# Editing a nanobody against L-dopachrome isomerase

Let's begin with the surface our nanobody covers on L-dopachrome isomerase from Thermoanaerobacteraceae. It is mostly loops. One part is hydrophobic, made of the N-terminal methionine, a tryptophan and aromatic residues near the C terminus. The other offers lysines and exposed backbone.

Here is the target: MPIINSITKEKLSDNVKNAIKTEFANMMMDVAGKSENWLMVRFTEGDDLYFHGEPLDKGAIVEIQLIGKLTREQKEKISARICDIFENNLKYPKDNVYIVIQEFAGENWGYNGSTF

And here is the starting binder: QVQLVESGGGLVQAGGSLRLSCAASGFTLSVLESHWYRQAPGKEREWVAAILAPGDSTHYADSVKGRFTISRDNAKNTVYLQMNSLKPEDTAVYYCNVEALDDDDYTHNYWGQGTQVTVSA

The predicted pose of the binder on its target:
């Protein structure tokens, strides 16, 4: 059930989006055992993004929303993996990427006309 | 510790049926997703079917739609896969997979050891 949103100033090509969404799915299975089958991946591209008081052309905010809790070790692996994904696909420096993980109780997650 | 035990596999002729069961034992869990996967010799594991907690939403791989039905019985902590109109290409080890929350709301992903299904021509 996870949602991963990538917020960037750059508009991303379809090929880059496909590569990143696939790497996100692999990451979630490897680190958290969460299937791609109910993973939603969103790209919020072309936003105004500032860091250190300056426009941030090569950076991202990556938001992960999920049901339940991850351990600190799982969160560290996710953060490291996302930094690699953006560096490899976009040449974004790792220190220009924020990863924000939001953990929800099942009752706060709706699907198919009900909640978990 | 939570254990998943698959059963119901066996040898069946093409066109036949089997019902697989996946029984969960251990502490009660808040089950979010239950899945069936299969792996044929020399092939990658492939997803077959899922049942998600909200509204018992069911989903199937294209290769099994209309032939296989996933269901669950919460009173027995058991997930089923009814397999009809079996074909030789359905021959595989079938694995149960469950994503659930523990008592402290930590997410876990559990796998069974698998049950063999062999469909003879």
């Amino acid at each position: 059930m996870p949602i991963i949103n990538s917020i960037t100033k750059e508009k991303l090509s379809d090929n880059v989006k496909n590569a990143i969404k696939t790497e996100f799915a692999n990451m979630m299975m490897d680190v958290a055992g969460k299937s791609e089958n109910w993973l939603m991946v969103r790209f919020t591209e072309g936003d105004d993004l500032y860091f250190h008081g300056e426009p941030l052309d090569k950076g991202a905010i990556v938001e992960i929303q999920l049901i339940g809790k991850l351990t600190r070790e799982q969160k560290e692996k996710i953060s490291a993996r996302i930094c690699d994904i953006f560096e490899n696909n976009l040449k974004y420096p790792k220190d220009n990427v924020y990863i924000v993980i939001q953990e929800f109780a099942g009752e706060n997650w709706g699907y198919n006309g009900s909640t978990f | 510790q939570v254990q998943l035990v698959e059963s119901g596999g066996g040898l069946v002729q093409a066109g036949g049926s089997l019902r697989l069961s996946c029984a969960a034992s251990g502490f009660t869990l808040s089950v979010l997703e239950s899945h069936w996967y299969r792996q044929a010799p020399g092939k990658e594991r492939e997803w077959v079917a899922a049942i998600l907690a909200p509204g018992d939403s069911t989903h199937y791989a294209d290769s099994v739609k209309g032939r296989f039905t996933i269901s669950r019985d919460n009173a027995k902590n058991t997930v089923y896969l009814q397999m009809n109109s079996l074909k030789p290409e359905d021959t595989a080890v079938y694995y149960c997979n469950v994503e659930a929350l523990d008592d402290d709301d930590y997410t876990h992903n559990y796998w069974g050891q698998g049950t063999q299904v062999t469909v003879s021509a």

Numbering runs sequentially along each chain, with no antibody scheme. Every structure and every change in binding is a computational prediction that no measurement has confirmed. We compare each mutant with the parent sequence, meaning the best design up to that point.

## P54→I

We start in the binder's CDR2, where P54 rests against target Y111 and F116. P54→I may leave the binder about as potent as the parent sequence, by prediction, so proline stays. Isoleucine keeps both contacts and adds target T115, while binder H59 gains a hydrogen bond to target N37. Apparently either nonpolar side chain covers these rings adequately.

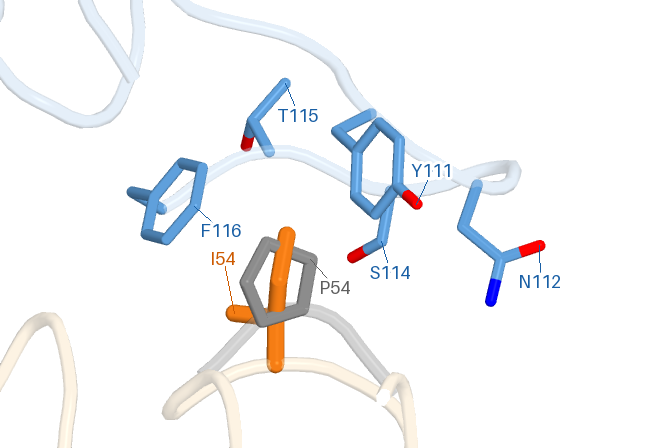
P54→I, with the old side chain in gray, the new one in orange, and target residues including Y111, T115 and F116 in blue. These views use one predicted model apiece and draw its polar contacts as dashes; the description keeps to bonds found in a majority of the models.

## D105→M

Over in CDR3, binder D105 lies against target K69, and their backbones share a hydrogen bond. D105→M is likely a large setback. The mutant cannot be placed reliably on the target, so we have no new contacts to explain the loss.

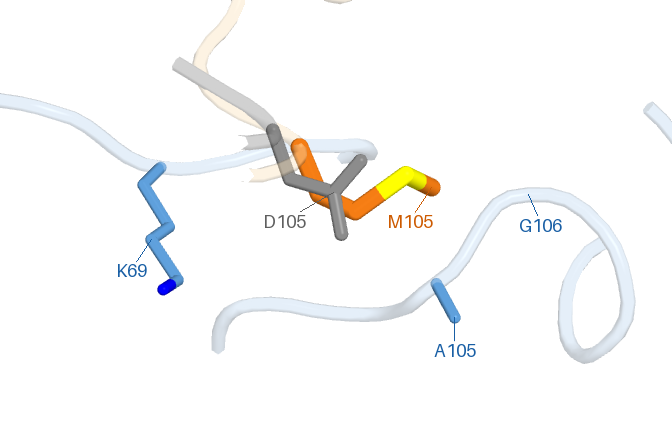
D105→M, overlaid on the parent's pose, with target K69, A105 and G106.

## L32→T

In CDR1, binder L32 sits against target M1, I67 and F116. For L32→T, the computed call is worse. No trustworthy pose emerges here either, but threonine is shorter and more polar, and plausibly covers this hydrophobic patch less well.

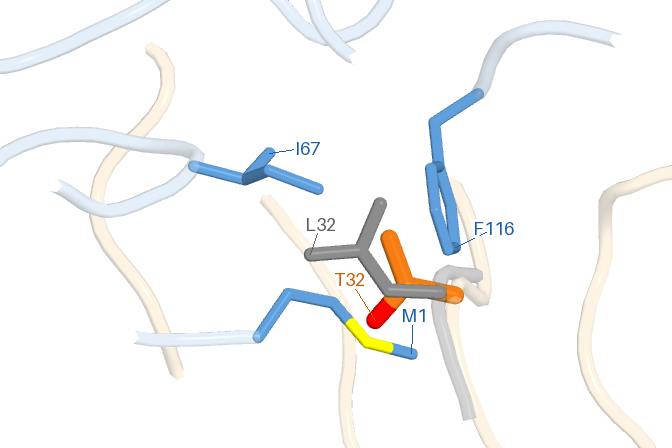
L32→T, with target M1, I67 and F116.

## N109→L

Binder N109, in CDR3, touches target G33 and hydrogen-bonds to its backbone. With N109→L, we expect a poorer binder than the parent sequence. Leucine still touches G33, but its side chain cannot make that bond, which may account for part of the cost. Binder E33 also loses its bond to the backbone of target M1, and binder T107 its contact with target K34.

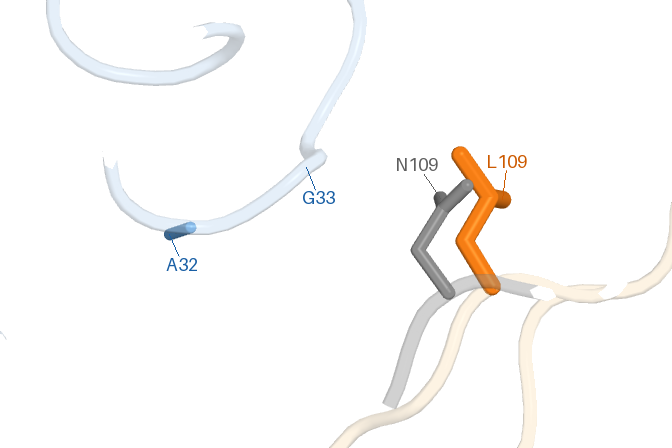
N109→L beside target A32 and G33.

## D104→L

Binder D104, also in CDR3, only grazes target K69. After D104→L, the complex is predicted to hold much as before, and we keep aspartate. Leucine is just as peripheral, which probably explains the tolerance. The bond from binder E33 to target M1 disappears, without evident cost.

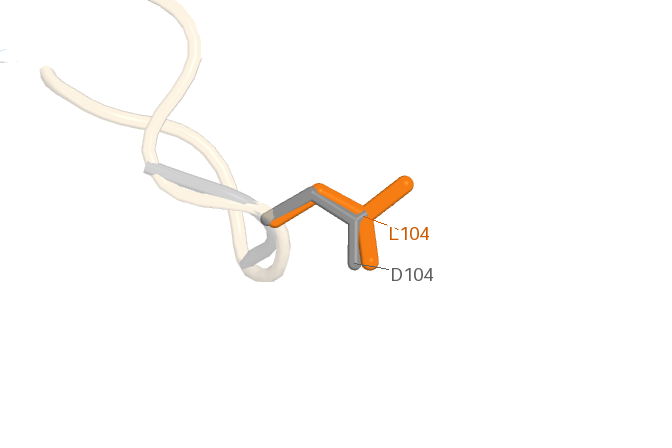
D104→L, with no target residue near enough to be drawn.

## D105→N

Back to binder D105, which leans on target K69 and pairs with its backbone. D105→N may render the binder about equal to the parent sequence in predicted potency, so it is not carried forward. Asparagine gives up the packing but keeps the backbone bond, suggesting that the negative charge is dispensable.

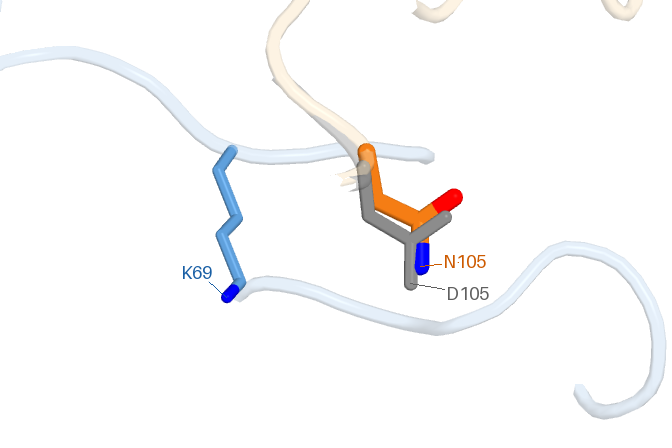
D105→N beside target K69.

## T107→N

Further along CDR3, binder T107 contacts target K34 and makes its own backbone bond with target K69. T107→N is likely an improvement, and this mutant becomes the parent sequence.

Asparagine keeps the backbone pairing and adds hydrogen bonds to target K34 and to the backbone of target I67 and K69. Its amide reaches farther than threonine's hydroxyl and carries separate donor and acceptor groups, which seems to suit this polar site. In the framework, binder Y37 also gains a bond to target N37.

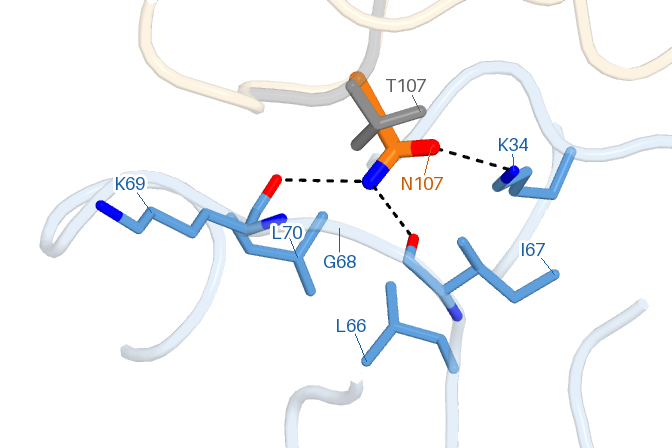
T107→N among target K34, I67, G68 and K69.

## L32→F

In our new parent sequence, binder L32 touches target M1 and I67. For L32→F, the predicted call is worse. Phenylalanine meets target I67 and F116 but leaves M1, which binder L52 now touches. Binder Y37 loses its new bond, and binder P54 loses contact with target T115. Taken with threonine, this suggests that the patch selects for leucine's size and shape as well as its hydrophobicity.

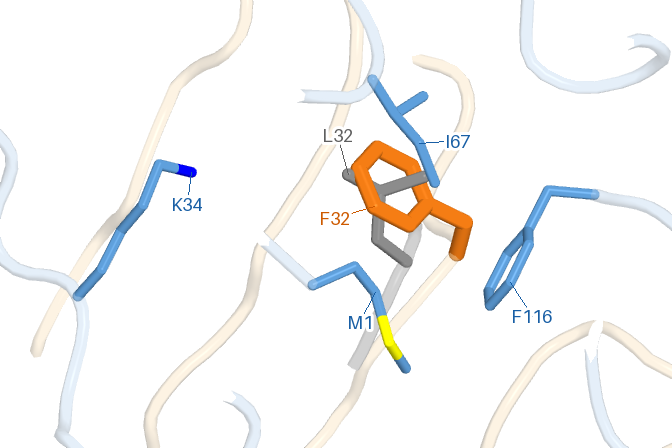
L32→F, with target M1, K34, I67 and F116.

## S57→V

Binder S57, in CDR2, touches target N112 and hydrogen-bonds to it. S57→V gives a binder expected to be on par with the parent sequence, so serine stays. Valine trades N112 for target W38. Around it, binder E33 and H35 gain hydrogen bonds to target S35 and N37 respectively, while other contacts lapse, including binder P54 with target Y111. The gains and losses may simply cancel.

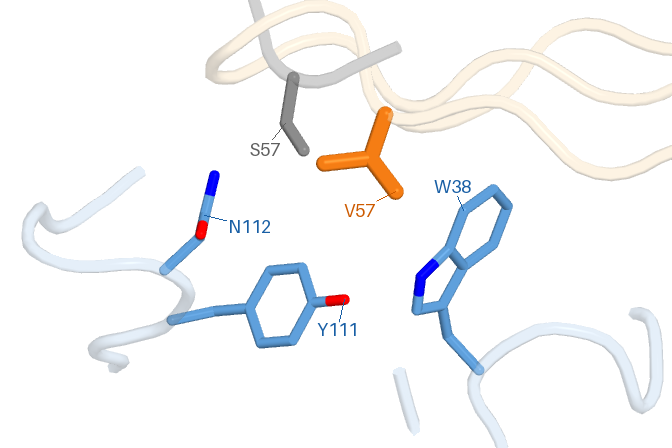
S57→V near target W38, Y111 and N112.

## N107→D

Recall that the amide of binder N107 bonds to target K34 and to the backbone of target I67 and K69. Owing to N107→D, the modelled complex weakens. Aspartate forms a salt bridge with K34 and keeps the backbone pairing with K69, but the side-chain bonds to the target's backbone vanish. Binder Y37 and W47 also let go of target N37. A carboxylate has no hydrogen to donate, and donation appears to be worth more here than charge.

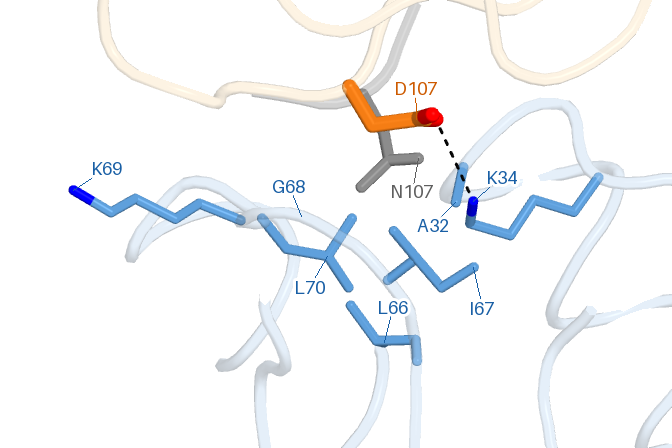
N107→D among target K34, I67, G68 and K69.

## N109→H

We return to binder N109, resting on target G33 and bonded to its backbone. N109→H may render the binder far less potent than the parent sequence, according to the prediction. Yet histidine bonds to the backbone of both target A32 and G33, and touches G33 and K34. Although binder Y37 loses its bond to target N37, the contacts don't explain so large a drop. Perhaps the ring fits awkwardly.

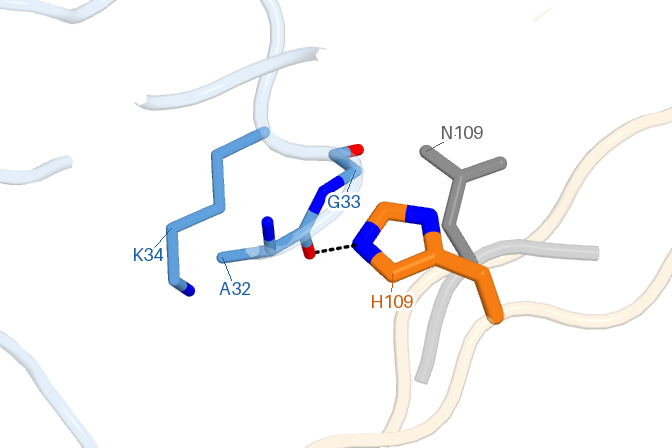
N109→H beside target A32, G33 and K34.

## E99→H

In the current parent sequence, binder E99 of CDR3 hydrogen-bonds to the side chain and backbone of target S35. E99→H is likely a setback. Histidine instead bonds to the backbone of target G33 and lies against G33 and K34, while binder E33 picks up a salt bridge to that lysine. Presumably these do not replace the carboxylate's hold on S35.

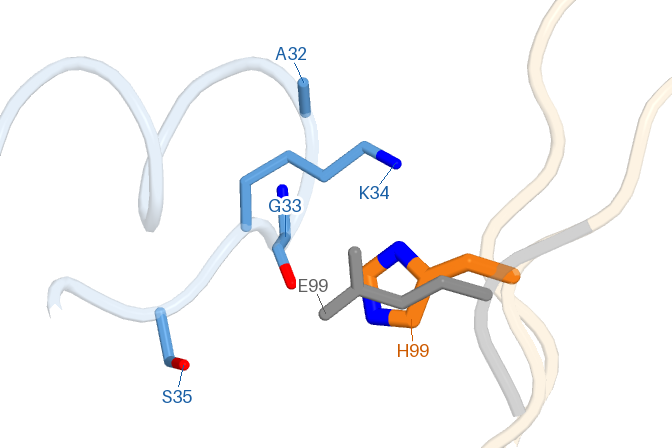
E99→H, with target A32, G33, K34 and S35.

## A50→L

Binder A50, in CDR2, sets its methyl group against target W38. For A50→L, the computed call is far worse. Leucine still touches the tryptophan, but binder H35 no longer does. The likely reason is crowding, with the extra bulk disturbing how the target's ring is seated.

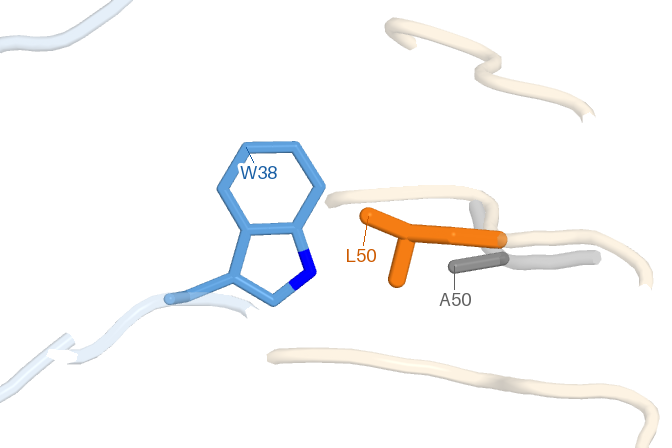
A50→L beside target W38.

## D105→K

Now we reverse the charge at binder D105, whose contact is its backbone bond with target K69. With D105→K, predicted binding is on par with the parent sequence, which we retain. That bond survives, though neighboring binder D104 loses its own to K69. A position working through its backbone could well accept aspartate, asparagine and lysine alike. All are polar, unlike methionine, but that distinction is only a possible explanation.

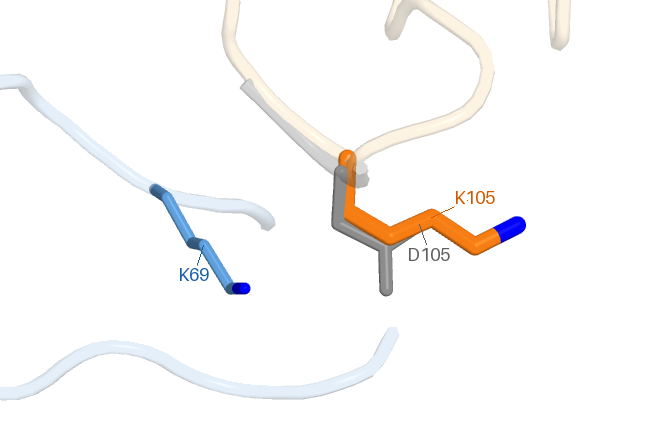
D105→K beside target K69.

## L101→F

Binder L101, in CDR3, lies over target G68. Owing to L101→F, the complex is predicted to weaken sharply. Phenylalanine reaches target I67 as well as G68, but over in CDR2, binder P54 loses target Y111 and S114. Glycine lets a partner come close to the backbone, so a larger ring here may shift the whole binder.

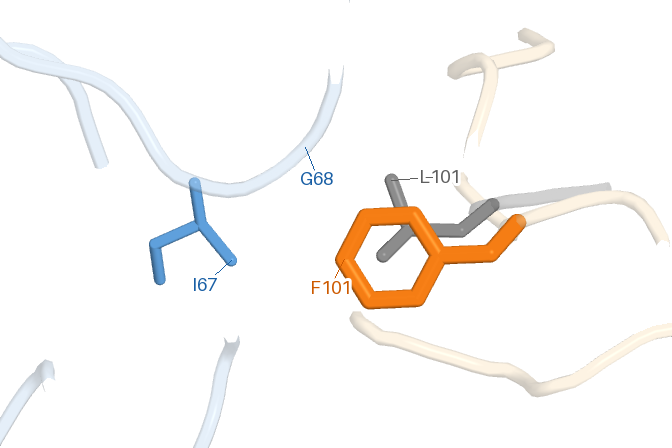
L101→F against target I67 and G68.

## Y106→W

Binder Y106, in CDR3, stretches across target K69, L70 and T71. Y106→W may make the binder much less potent than the parent sequence, the computation suggests. No dependable bound arrangement is found, so we can only guess that the larger ring fits poorly, or disturbs the backbone bonds on either side.

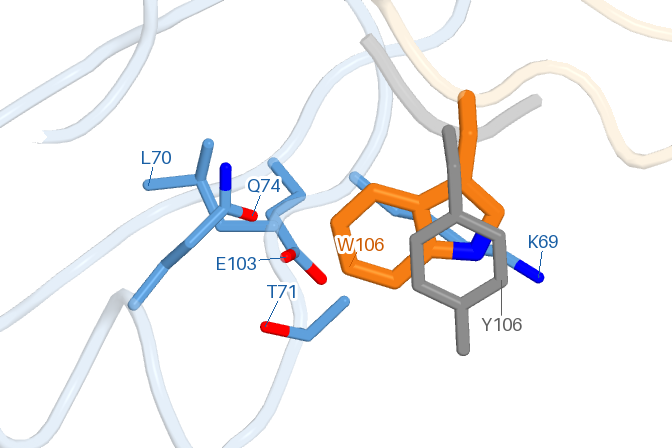
Y106→W, overlaid on the parent's pose, with target residues including K69, L70 and T71.

## E33→L

In CDR1, binder E33 now simply rests against target M1. E33→L is likely an improvement, and it joins N107 in the parent sequence.

Leucine touches both target M1 and W38. Binder H35 switches from packing against W38 to hydrogen-bonding with it, and binder Y37 loses its bond to target N37. Glutamate is costly to strip of water, so a hydrocarbon side chain probably suits these nonpolar neighbors better.

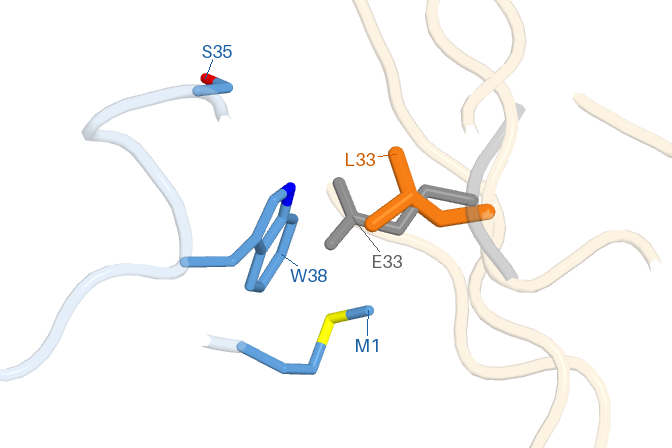
E33→L, with target M1, S35 and W38.

## N109→D

Binder N109 still touches target G33 and bonds to its backbone. For N109→D, the predicted call is worse. Aspartate stays against G33 and gains a salt bridge with target K34, but loses the hydrogen bond. Binder E99 also loses its packing on K34 and its bond to the backbone of target S35. Together with leucine and histidine, this points to a need for a compact hydrogen-bond donor.

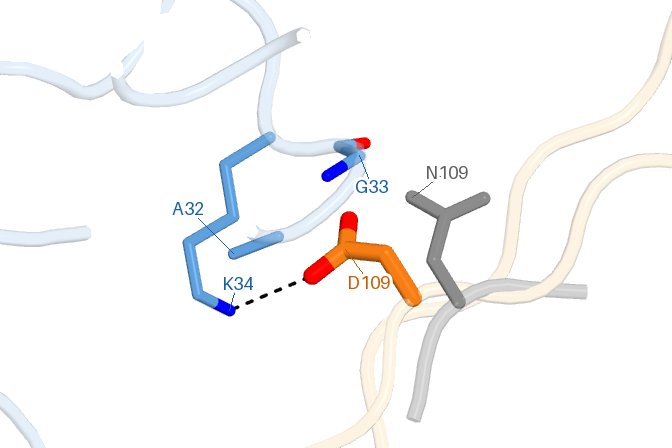
N109→D beside target A32, G33 and K34.

## T107→N and E33→L together

The best design carries these two edits. It is predicted to be far better than the start, with moderate confidence in the modelled interface.

Here is its sequence: QVQLVESGGGLVQAGGSLRLSCAASGFTLSVLLSHWYRQAPGKEREWVAAILAPGDSTHYADSVKGRFTISRDNAKNTVYLQMNSLKPEDTAVYYCNVEALDDDDYNHNYWGQGTQVTVSA

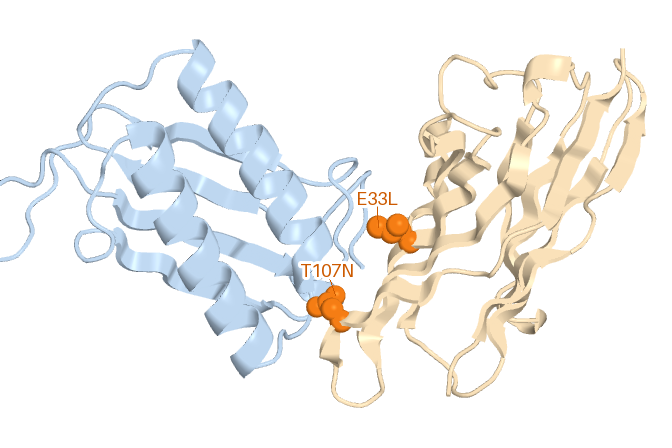
The whole final complex, with the target in pale blue, the binder in pale orange, and the side chains of binder L33 and N107 as orange spheres.

So what does this target want? Over target M1, W38, I67 and F116, the predictions favor nonpolar side chains of closely matched size: leucine at binder positions 32 and 33, and a small alanine at 50.

Along the target's exposed backbone, they favor compact amides that donate hydrogen bonds: binder N107 for target I67 and K69, and binder N109 for target G33. They also favor keeping binder E99 beside target K34 and S35, binder L101 over target G68, and binder Y106 across target K69 to T71. Binder positions 54, 57 and 104 tolerate the edits tried, and 105 accepts the polar ones but not methionine.

What the predictions disfavor is extra bulk at binder positions 32, 50, 101, 106 and 109, and trading either amide for aspartate, even when that buys a salt bridge to target K34. On this surface, an added contact seems to help only when the side chain also fits.